The target is a GLPGLI family protein from Flavobacterium, or possibly one domain of it. Its binding site is built mostly from loops, which mix aromatic and other nonpolar side chains with serines and exposed backbone.

Target sequence: MKRDLFFVFLLFIGFNLYAQKSGIEFFYVEKFKNSNPGCRYCFDLETAKLSSVPILNEEDIKNFNWKKQQIILTKKGEHEFTDLKIPLPGLPVVITLNGRKIYGLWFWNQFSSFGCDRVYTYPAVDFKIKFGLPASYTFGKDPRFDEKLRKYVVSKYNQSKNGTK

The starting design, an 82-residue minibinder with three helices: MSEERRKKLEELLELLDEQEETVKKLRKKRLYRSEEEIREGIETWEKLAEEFKDDPEFQKKYERVKKLLEELIEDIRKDRKQ

Computed backbone of the complex, before any changes:
Amino acid sequence: MKRDLFFVFLLFIGFNLYAQKSGIEFFYVEKFKNSNPGCRYCFDLETAKLSSVPILNEEDIKNFNWKKQQIILTKKGEHEFTDLKIPLPGLPVVITLNGRKIYGLWFWNQFSSFGCDRVYTYPAVDFKIKFGLPASYTFGKDPRFDEKLRKYVVSKYNQSKNGTK
Amino acid sequence: MSEERRKKLEELLELLDEQEETVKKLRKKRLYRSEEEIREGIETWEKLAEEFKDDPEFQKKYERVKKLLEELIEDIRKDRKQ
């Protein structure tokens, strides 16, 4: 009786910590499939194998301006991120919210001459998340404006503009 | 000029504009330290500049970008003289 209650209590604590503490994270994609022959930078989100450790966690994010689609890193985050090696064809990444995959994007090398037909950003420059490099070079629909992500970001970072302070 | 080549040229001209803006922002931050990555970028742009050597707009934008990248290398070298 008491052992069963204690075990249930431990499970409840573990579940709540997992569900609440992760917030926004960015994971390197270790393995993926390009499921669209006409899309150079598409990959299947559901089967993408993410790194076990995020390359950016919510503690590294000072602000996320939803309207500008721009992340402002903390000082620590900036230093760790400028040391990240990003190949010229881009580094595949997934943004997650509380462990749920939201969309795939590419961290882009600021010296690359390659275009990107999906979501990309220069994290070492201004971390402005864009769709299409150049803007006319796109494939498919823009995945950046997920409603659950928007609500989370606005609530957490844009309190003075949202009126839900 | 074929339609495919014209589209490629238009995309590359926009990429050169983006590259110029990006390098200017990067220079302000002075956090970037890899001369090797910058030279790799210059080499890929140089191949494209040869492909489009007869296009004056491409050559003008390319030369601006190349100059900025070389200046960034010099900035890095100055920061490393310790």

All structures and outcomes here are computed, and none is measured in an assay. Each variant is made from, and compared with, the baseline, meaning the best design so far.

## Variant 1

Q: In helix 1, binder Lys29 forms a salt bridge with target Glu78, packs against Val125 and hydrogen-bonds to its backbone. Asp79, in the binder's helix 3, has no lasting target contact. How do K29M and D79E fare together?

A: The variant ranks worse and is dropped. Met29 only grazes target Val125, and binder Glu79 stays off the interface. Losing lysine's polar contacts is the likelier cause, though the edits are not separated.

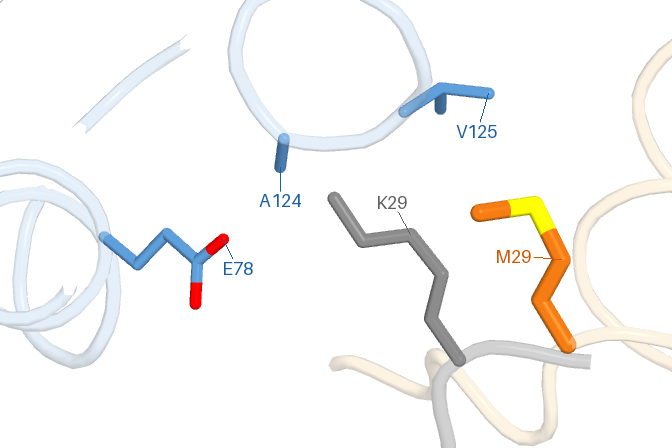
K29M near target Glu78, Ala124 and Val125, with the old side chain gray, the new one orange and target residues blue. Only one of the repeated predictions is pictured each time, with dashes for its possible hydrogen bonds; only those that persist from model to model count as bonds in the text.

## Variant 2

Q: In helix 2, binder Glu40 rests against target Leu88, while Gly41 just brushes target Phe111. What follows from E40M with G41Y?

A: Computed binding goes down sharply, and neither edit is kept. The binder has no reliable placement, so new contacts cannot be read. Tyrosine may need more room than glycine leaves, but either edit could be responsible.

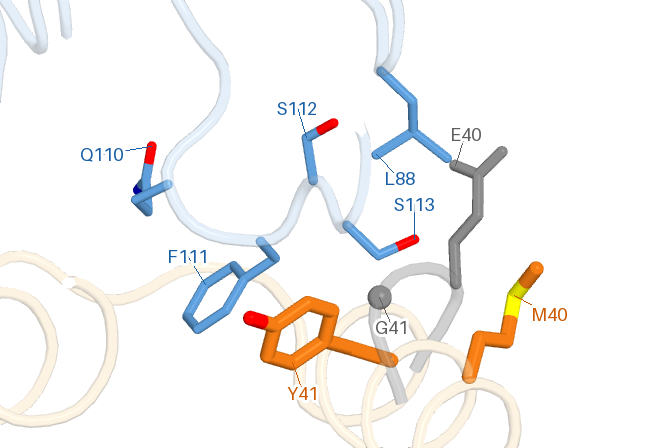
E40M and G41Y with target Leu88 and Gln110 through Ser113.

## Variant 3

Q: Binder Leu69, in helix 3, packs against target Phe111. What does L69K do?

A: The ranking is about the same, so leucine stays. Lys69 still meets target Phe111, probably because lysine's hydrocarbon stem can stand in for leucine. Elsewhere, binder Glu18 gains hydrogen bonds to target Tyr120 and Tyr122, while binder Thr44 loses its bond to target Ser113.

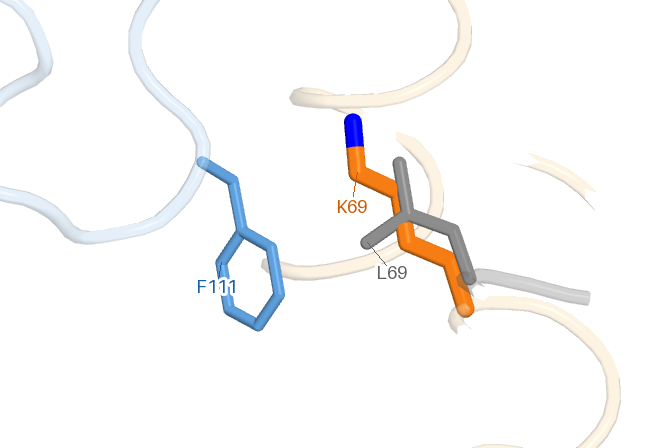
L69K beside target Phe111.

## Variant 4

Q: Binder Lys25, in helix 1, lies against target Val125 and pairs with Asp126. Leu31, in the binder's following loop, lightly touches target Glu78, His79 and Thr82. What about K25M with L31V?

A: This variant comes out far behind in the prediction and is discarded. Met25 packs against target Val125 and Asp126 without a salt bridge, and Val31 grazes target Ala124. These modest changes do not explain so large a drop.

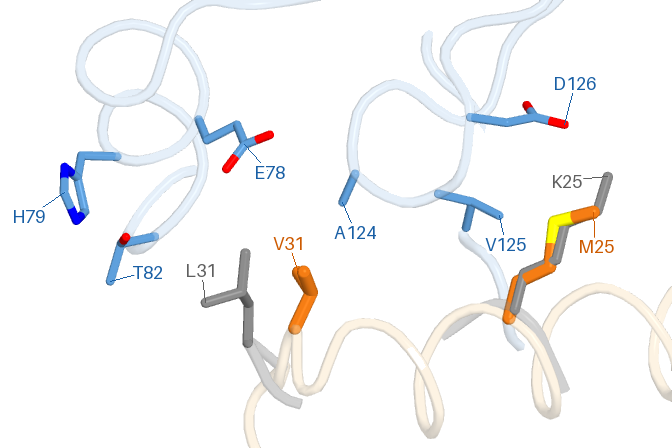
K25M and L31V with target Glu78, His79, Thr82 and Ala124 through Asp126.

## Variant 5

Q: Binder Gly41 makes only glancing contact with target Phe111. How does G41R fare on its own?

A: It is predicted to bind much more weakly, and glycine stays. Again the complex has no dependable arrangement. With both tyrosine and arginine giving this result, helix 2 probably sits too close to the target here for a large side chain.

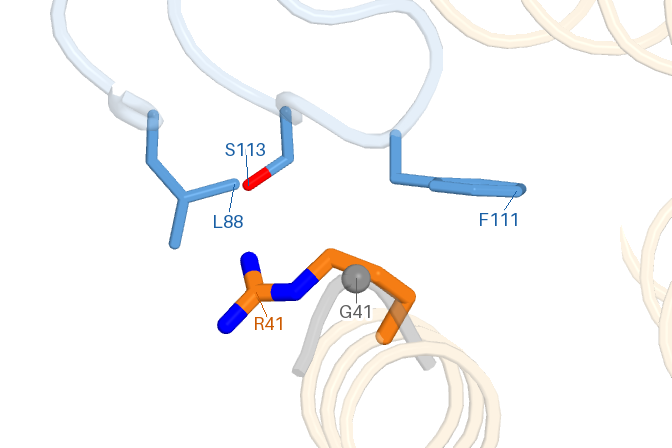
G41R with target Leu88, Phe111 and Ser113.

## Variant 6

Q: Binder Lys29 engages target Glu78 and Val125, while Tyr32, in the binder's loop, has no persistent target partner. What happens with K29M and Y32F?

A: The pair is predicted to diminish binding and is set aside. Met29 again only skims target Val125, Phe32 finds no partner, and binder Thr22 loses touch with target Tyr122. The resemblance to variant 1 points toward the shared K29M edit.

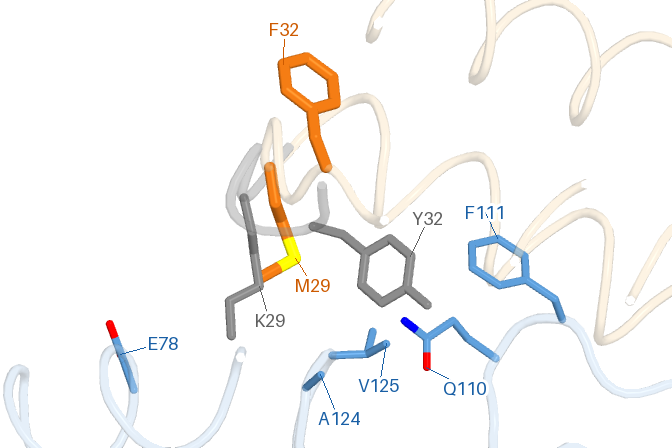
K29M and Y32F with target Glu78, Gln110, Phe111, Ala124 and Val125.

## Variant 7

Q: In helix 1, binder Leu15 nestles against target Gly115, Leu133 and Pro134. Binder Glu18 touches target Leu133 and forms a salt bridge with Lys130. What do L15A and E18D do?

A: Computed binding goes down, so the baseline stands. Ala15 hardly reaches target Pro134, and Asp18 keeps Leu133 but loses the salt bridge. Both side chains are shorter, which plausibly leaves this patch underfilled.

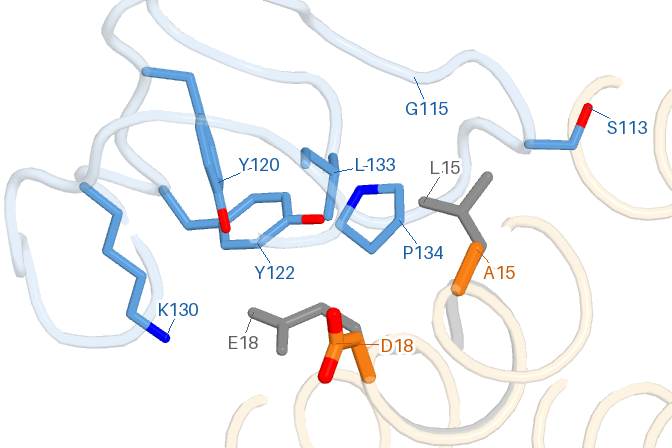
L15A and E18D near target Gly115, Lys130, Leu133 and Pro134.

## Variant 8

Q: Binder Leu15 covers target Gly115, Leu133 and Pro134. A turn further along, binder Gln19 packs against target Phe111 and hydrogen-bonds to the Gln110 backbone. How do L15W and Q19Y compare?

A: They rank worse and are not retained. Trp15 contacts target Ser113, Leu133 and Pro134, while Tyr19 packs against Phe111 and bonds to its backbone instead. Binder Glu18 loses target Leu133 and binder Thr22 loses target Gln110, suggesting that the added bulk displaces helix 1.

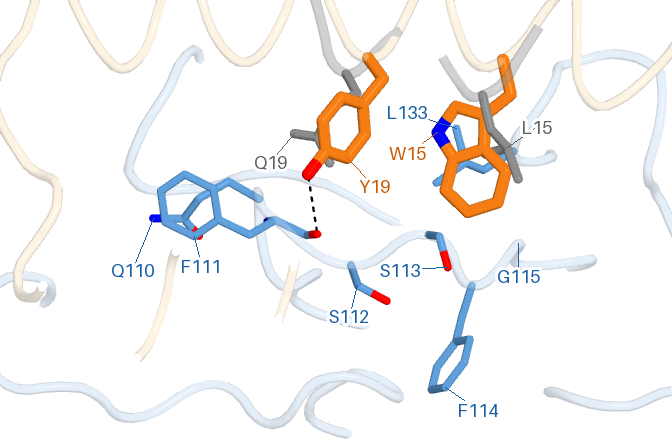
L15W and Q19Y with target Gln110 through Gly115 and Leu133.

## Variant 9

Q: Binder Lys29 reaches both target Glu78 and the Val125 backbone. What is the effect of K29N alone?

A: It comes out behind in the prediction, and lysine remains. Asn29 holds no stable contact, although binder Leu26 and Leu31 now meet target Val125. Short and uncharged, asparagine probably cannot replace the salt bridge that lysine makes in this baseline.

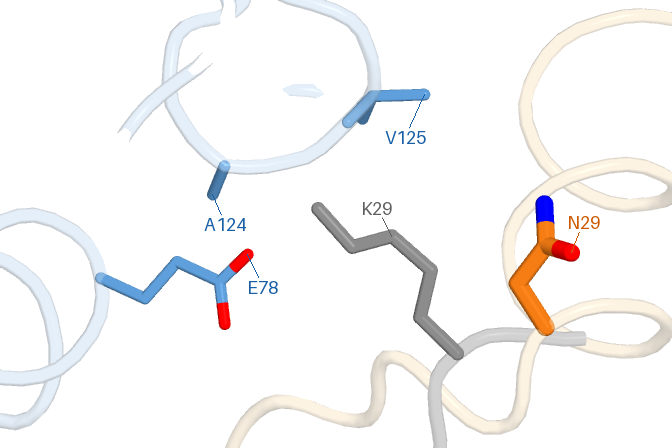
K29N with target Glu78, Ala124 and Val125.

## Variant 10

Q: Binder Thr44, in helix 2, hydrogen-bonds to target Ser113. What does T44H bring?

A: It is predicted to boost binding and becomes the baseline. His44 gives up that hydrogen bond and packs against target Leu88. The ring reaches further than threonine, and covering this nonpolar side chain appears to be worth more than the lost bond.

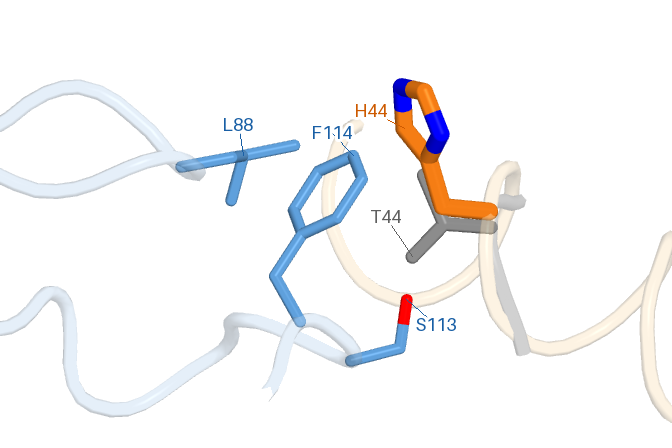
T44H with target Leu88, Ser113 and Phe114.

## Variant 11

Q: Binder Leu26, in helix 1, sits against target Gln110 and Phe111. Does L26M make a difference?

A: The prediction is essentially unchanged, and leucine is retained. Met26 keeps those contacts and adds target Val125, while binder Glu18 loses its salt bridge to target Lys130. Either nonpolar side chain seems to suit this spot.

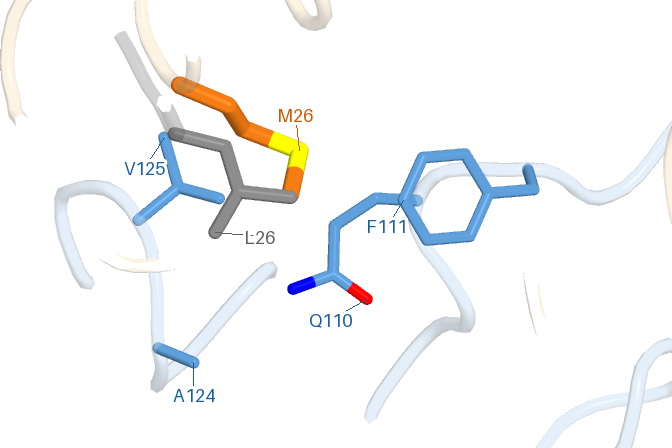
L26M with target Gln110, Phe111, Ala124 and Val125.

## Variant 12

Q: Tyr32, in the binder's loop, has no regular contact with the target. What does Y32E do?

A: The variant ranks worse and is left behind. Glu32 makes no lasting contact either, but binder His44 trades packing on target Leu88 for a hydrogen bond to Ser113, and binder Lys29 bonds to the target's Ala124 backbone. The cost may be indirect, through a shift in how the binder sits.

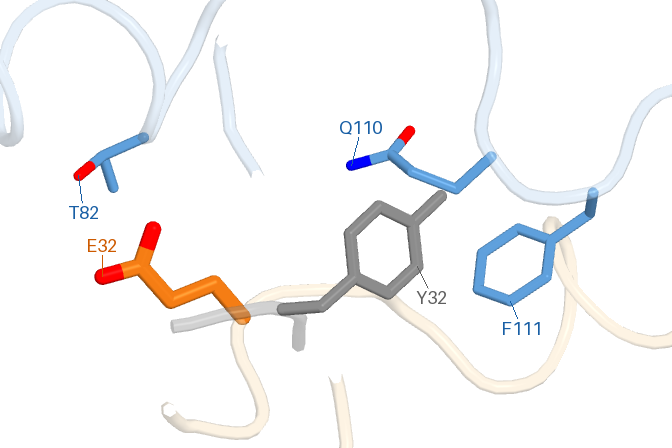
Y32E with target Thr82, Gln110 and Phe111.

## Variant 13

Q: Early in helix 1, binder Glu11 touches target Pro134, and binder Leu15 packs against target Gly115, Leu133 and Pro134. How do E11R and L15H fare?

A: The variant is predicted to bind more tightly, and both edits join the baseline. Arg11 lies against target Pro134 and Tyr137. His15 packs against target Ser113, Phe114 and Leu133 and hydrogen-bonds to the Ser112 backbone. A ring that can both pack and bond plausibly suits this partly polar loop, though the credit belongs to the pair.

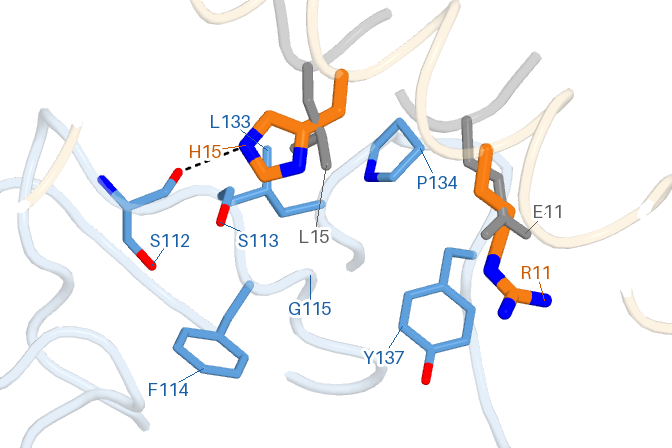
E11R and L15H with target Ser112 through Gly115, Leu133, Pro134 and Tyr137.

## Variant 14

Q: Binder Arg11 rests on target Pro134 and Tyr137, while binder His15 engages target Ser112 through Phe114 and Leu133. What happens with R11I and H15Q?

A: Computed binding goes down steeply, so both edits are rejected. Ile11 keeps the same partners. Gln15 bonds to the backbone of target Ser113 and Phe114 and touches Pro134, but lacks histidine's packing on Ser113, Phe114 and Leu133. The missing ring may be the cause, although losing arginine could also matter.

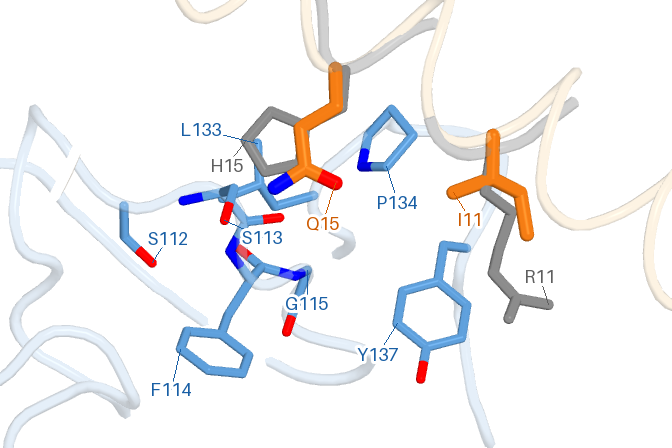
R11I and H15Q with target Ser112 through Gly115, Leu133, Pro134 and Tyr137.

## Variant 15

Q: In helix 2, binder His44 packs against target Leu88, and binder Trp45 against target Ser113. What comes of H44T with W45L?

A: The design is predicted to bind more weakly, and the baseline holds. Thr44 only brushes target Leu88 and Ser113, and Leu45 scarcely meets Ser113. Binder Glu40 also loses target Leu88. Smaller side chains seem to loosen this helix's contact, consistent with variant 10.

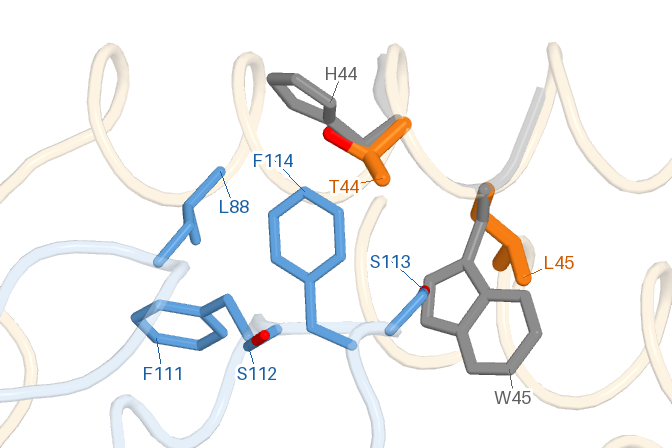
H44T and W45L with target Leu88 and Phe111 through Phe114.

## Variant 16

Q: Binder Glu18 now hydrogen-bonds to target Tyr120 and touches Leu133. How does E18L rank?

A: It ranks about level with the baseline and is not adopted. Leu18 packs against target Pro134 instead, and binder His15 loses target Phe114. The new nonpolar contact may roughly offset what is lost.

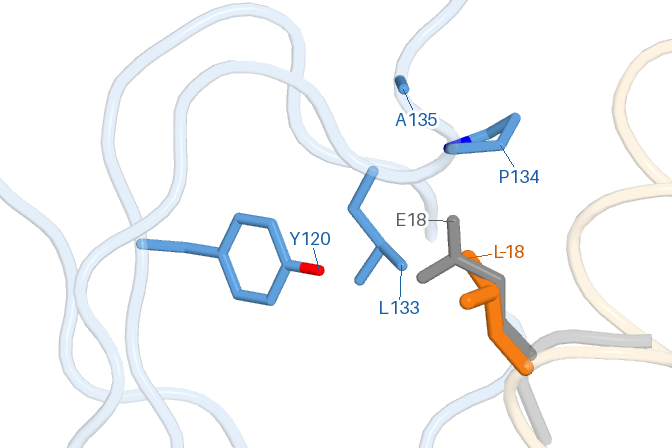
E18L with target Tyr120, Leu133, Pro134 and Ala135.

## Variant 17

Q: Binder Lys25 packs against target Val125 and pairs with Asp126, but also lies near the positively charged Lys128. Binder Lys29 now only hydrogen-bonds to the target's Val125 backbone. What do K25E and K29N do?

A: Computed binding stays about the same, so the baseline is unchanged. Neither new residue holds a target contact, while binder His15 and Glu18 gain packing on target Pro134. Lys29 already lacks its Glu78 salt bridge here, which may explain why replacing it is tolerated. Removing the repulsion from target Lys128 could also offset the losses.

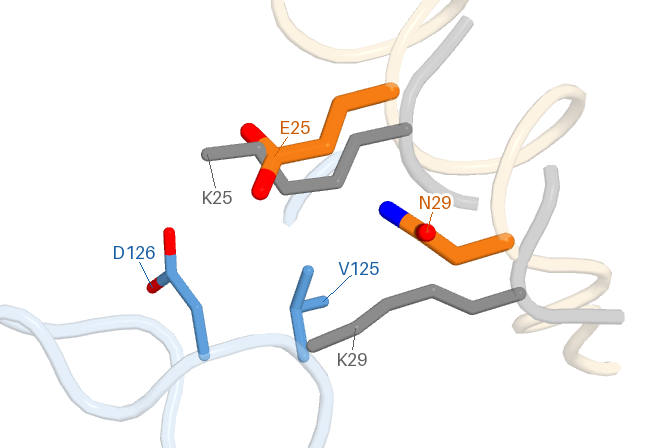
K25E and K29N with target Val125 and Asp126.

## Variant 18

Q: Binder Glu18 bonds to target Tyr120 and touches Leu133. Binder Lys25 contacts target Val125 and Asp126, close to Lys128. What is the result of E18H with K25L?

A: The variant comes out ahead in the prediction, and both edits are kept. His18 hydrogen-bonds to target Tyr122 and still packs against Leu133. Leu25 covers target Val125, giving up the salt bridge but avoiding repulsion from Lys128. Binder Glu14 also gains bonds to the backbone of target Ala135 and Ser136. Helix 1 may be better seated, though neither edit is tested alone.

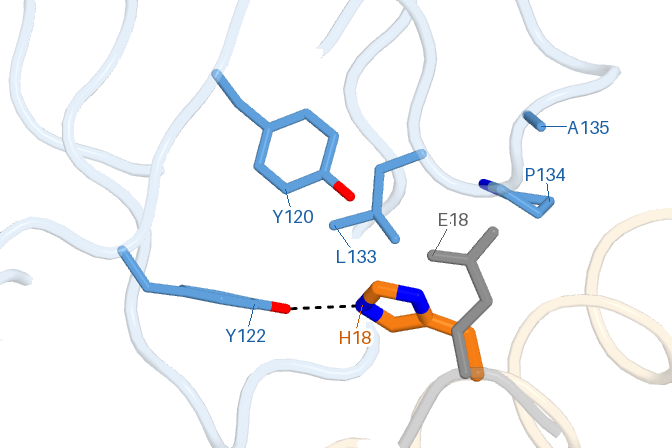
E18H with target Tyr120, Tyr122, Leu133, Pro134 and Ala135.

## The resulting design

Variant 18 is the best overall, carrying E11R, L15H, E18H, K25L and T44H. It ranks far better than the start, and its interface is predicted with confidence.

Its sequence: MSEERRKKLERLLEHLDHQEETVKLLRKKRLYRSEEEIREGIEHWEKLAEEFKDDPEFQKKYERVKKLLEELIEDIRKDRKQ

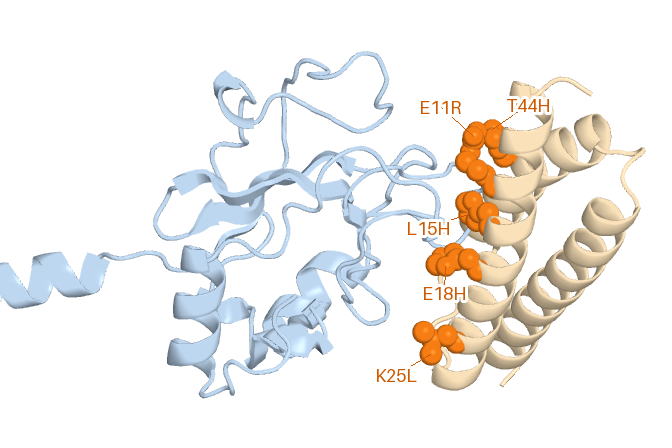
The whole final complex, with the target pale blue, the binder pale orange and side chains that differ from the start as orange spheres.

## What the target wants

The predictions favor a binder that surrounds target Phe111. Binder Gln19, Leu26, Arg33, Glu37, Ile38, Leu69 and Leu72 all pack there, with methionine tolerated at 26 and lysine at 69. At the edge, binder Arg33 bonds to the backbone of target Phe81 and Leu84, and binder Glu36 pairs with target Lys85.

Along helix 1, the favored combination offers both packing and hydrogen bonds. Binder Arg11 lies on target Tyr137, Glu14 bonds to target Ala135 and Ser136, His15 spans target Ser112 through Phe114 and Leu133, and His18 reaches target Tyr122. Nonpolar Leu25 suits target Val125, though these gains come from paired edits. On helix 2, the predictions favor histidine at binder position 44 against target Leu88, with Trp45 kept beside it.

They argue against a large side chain at binder position 41, glutamate at 32, and replacing Lys29 while it pairs with target Glu78. They also disfavor shrinking binder positions 15 and 18 or 44 and 45 together, placing bulky aromatics at both 15 and 19, and combining K25M with L31V or R11I with H15Q.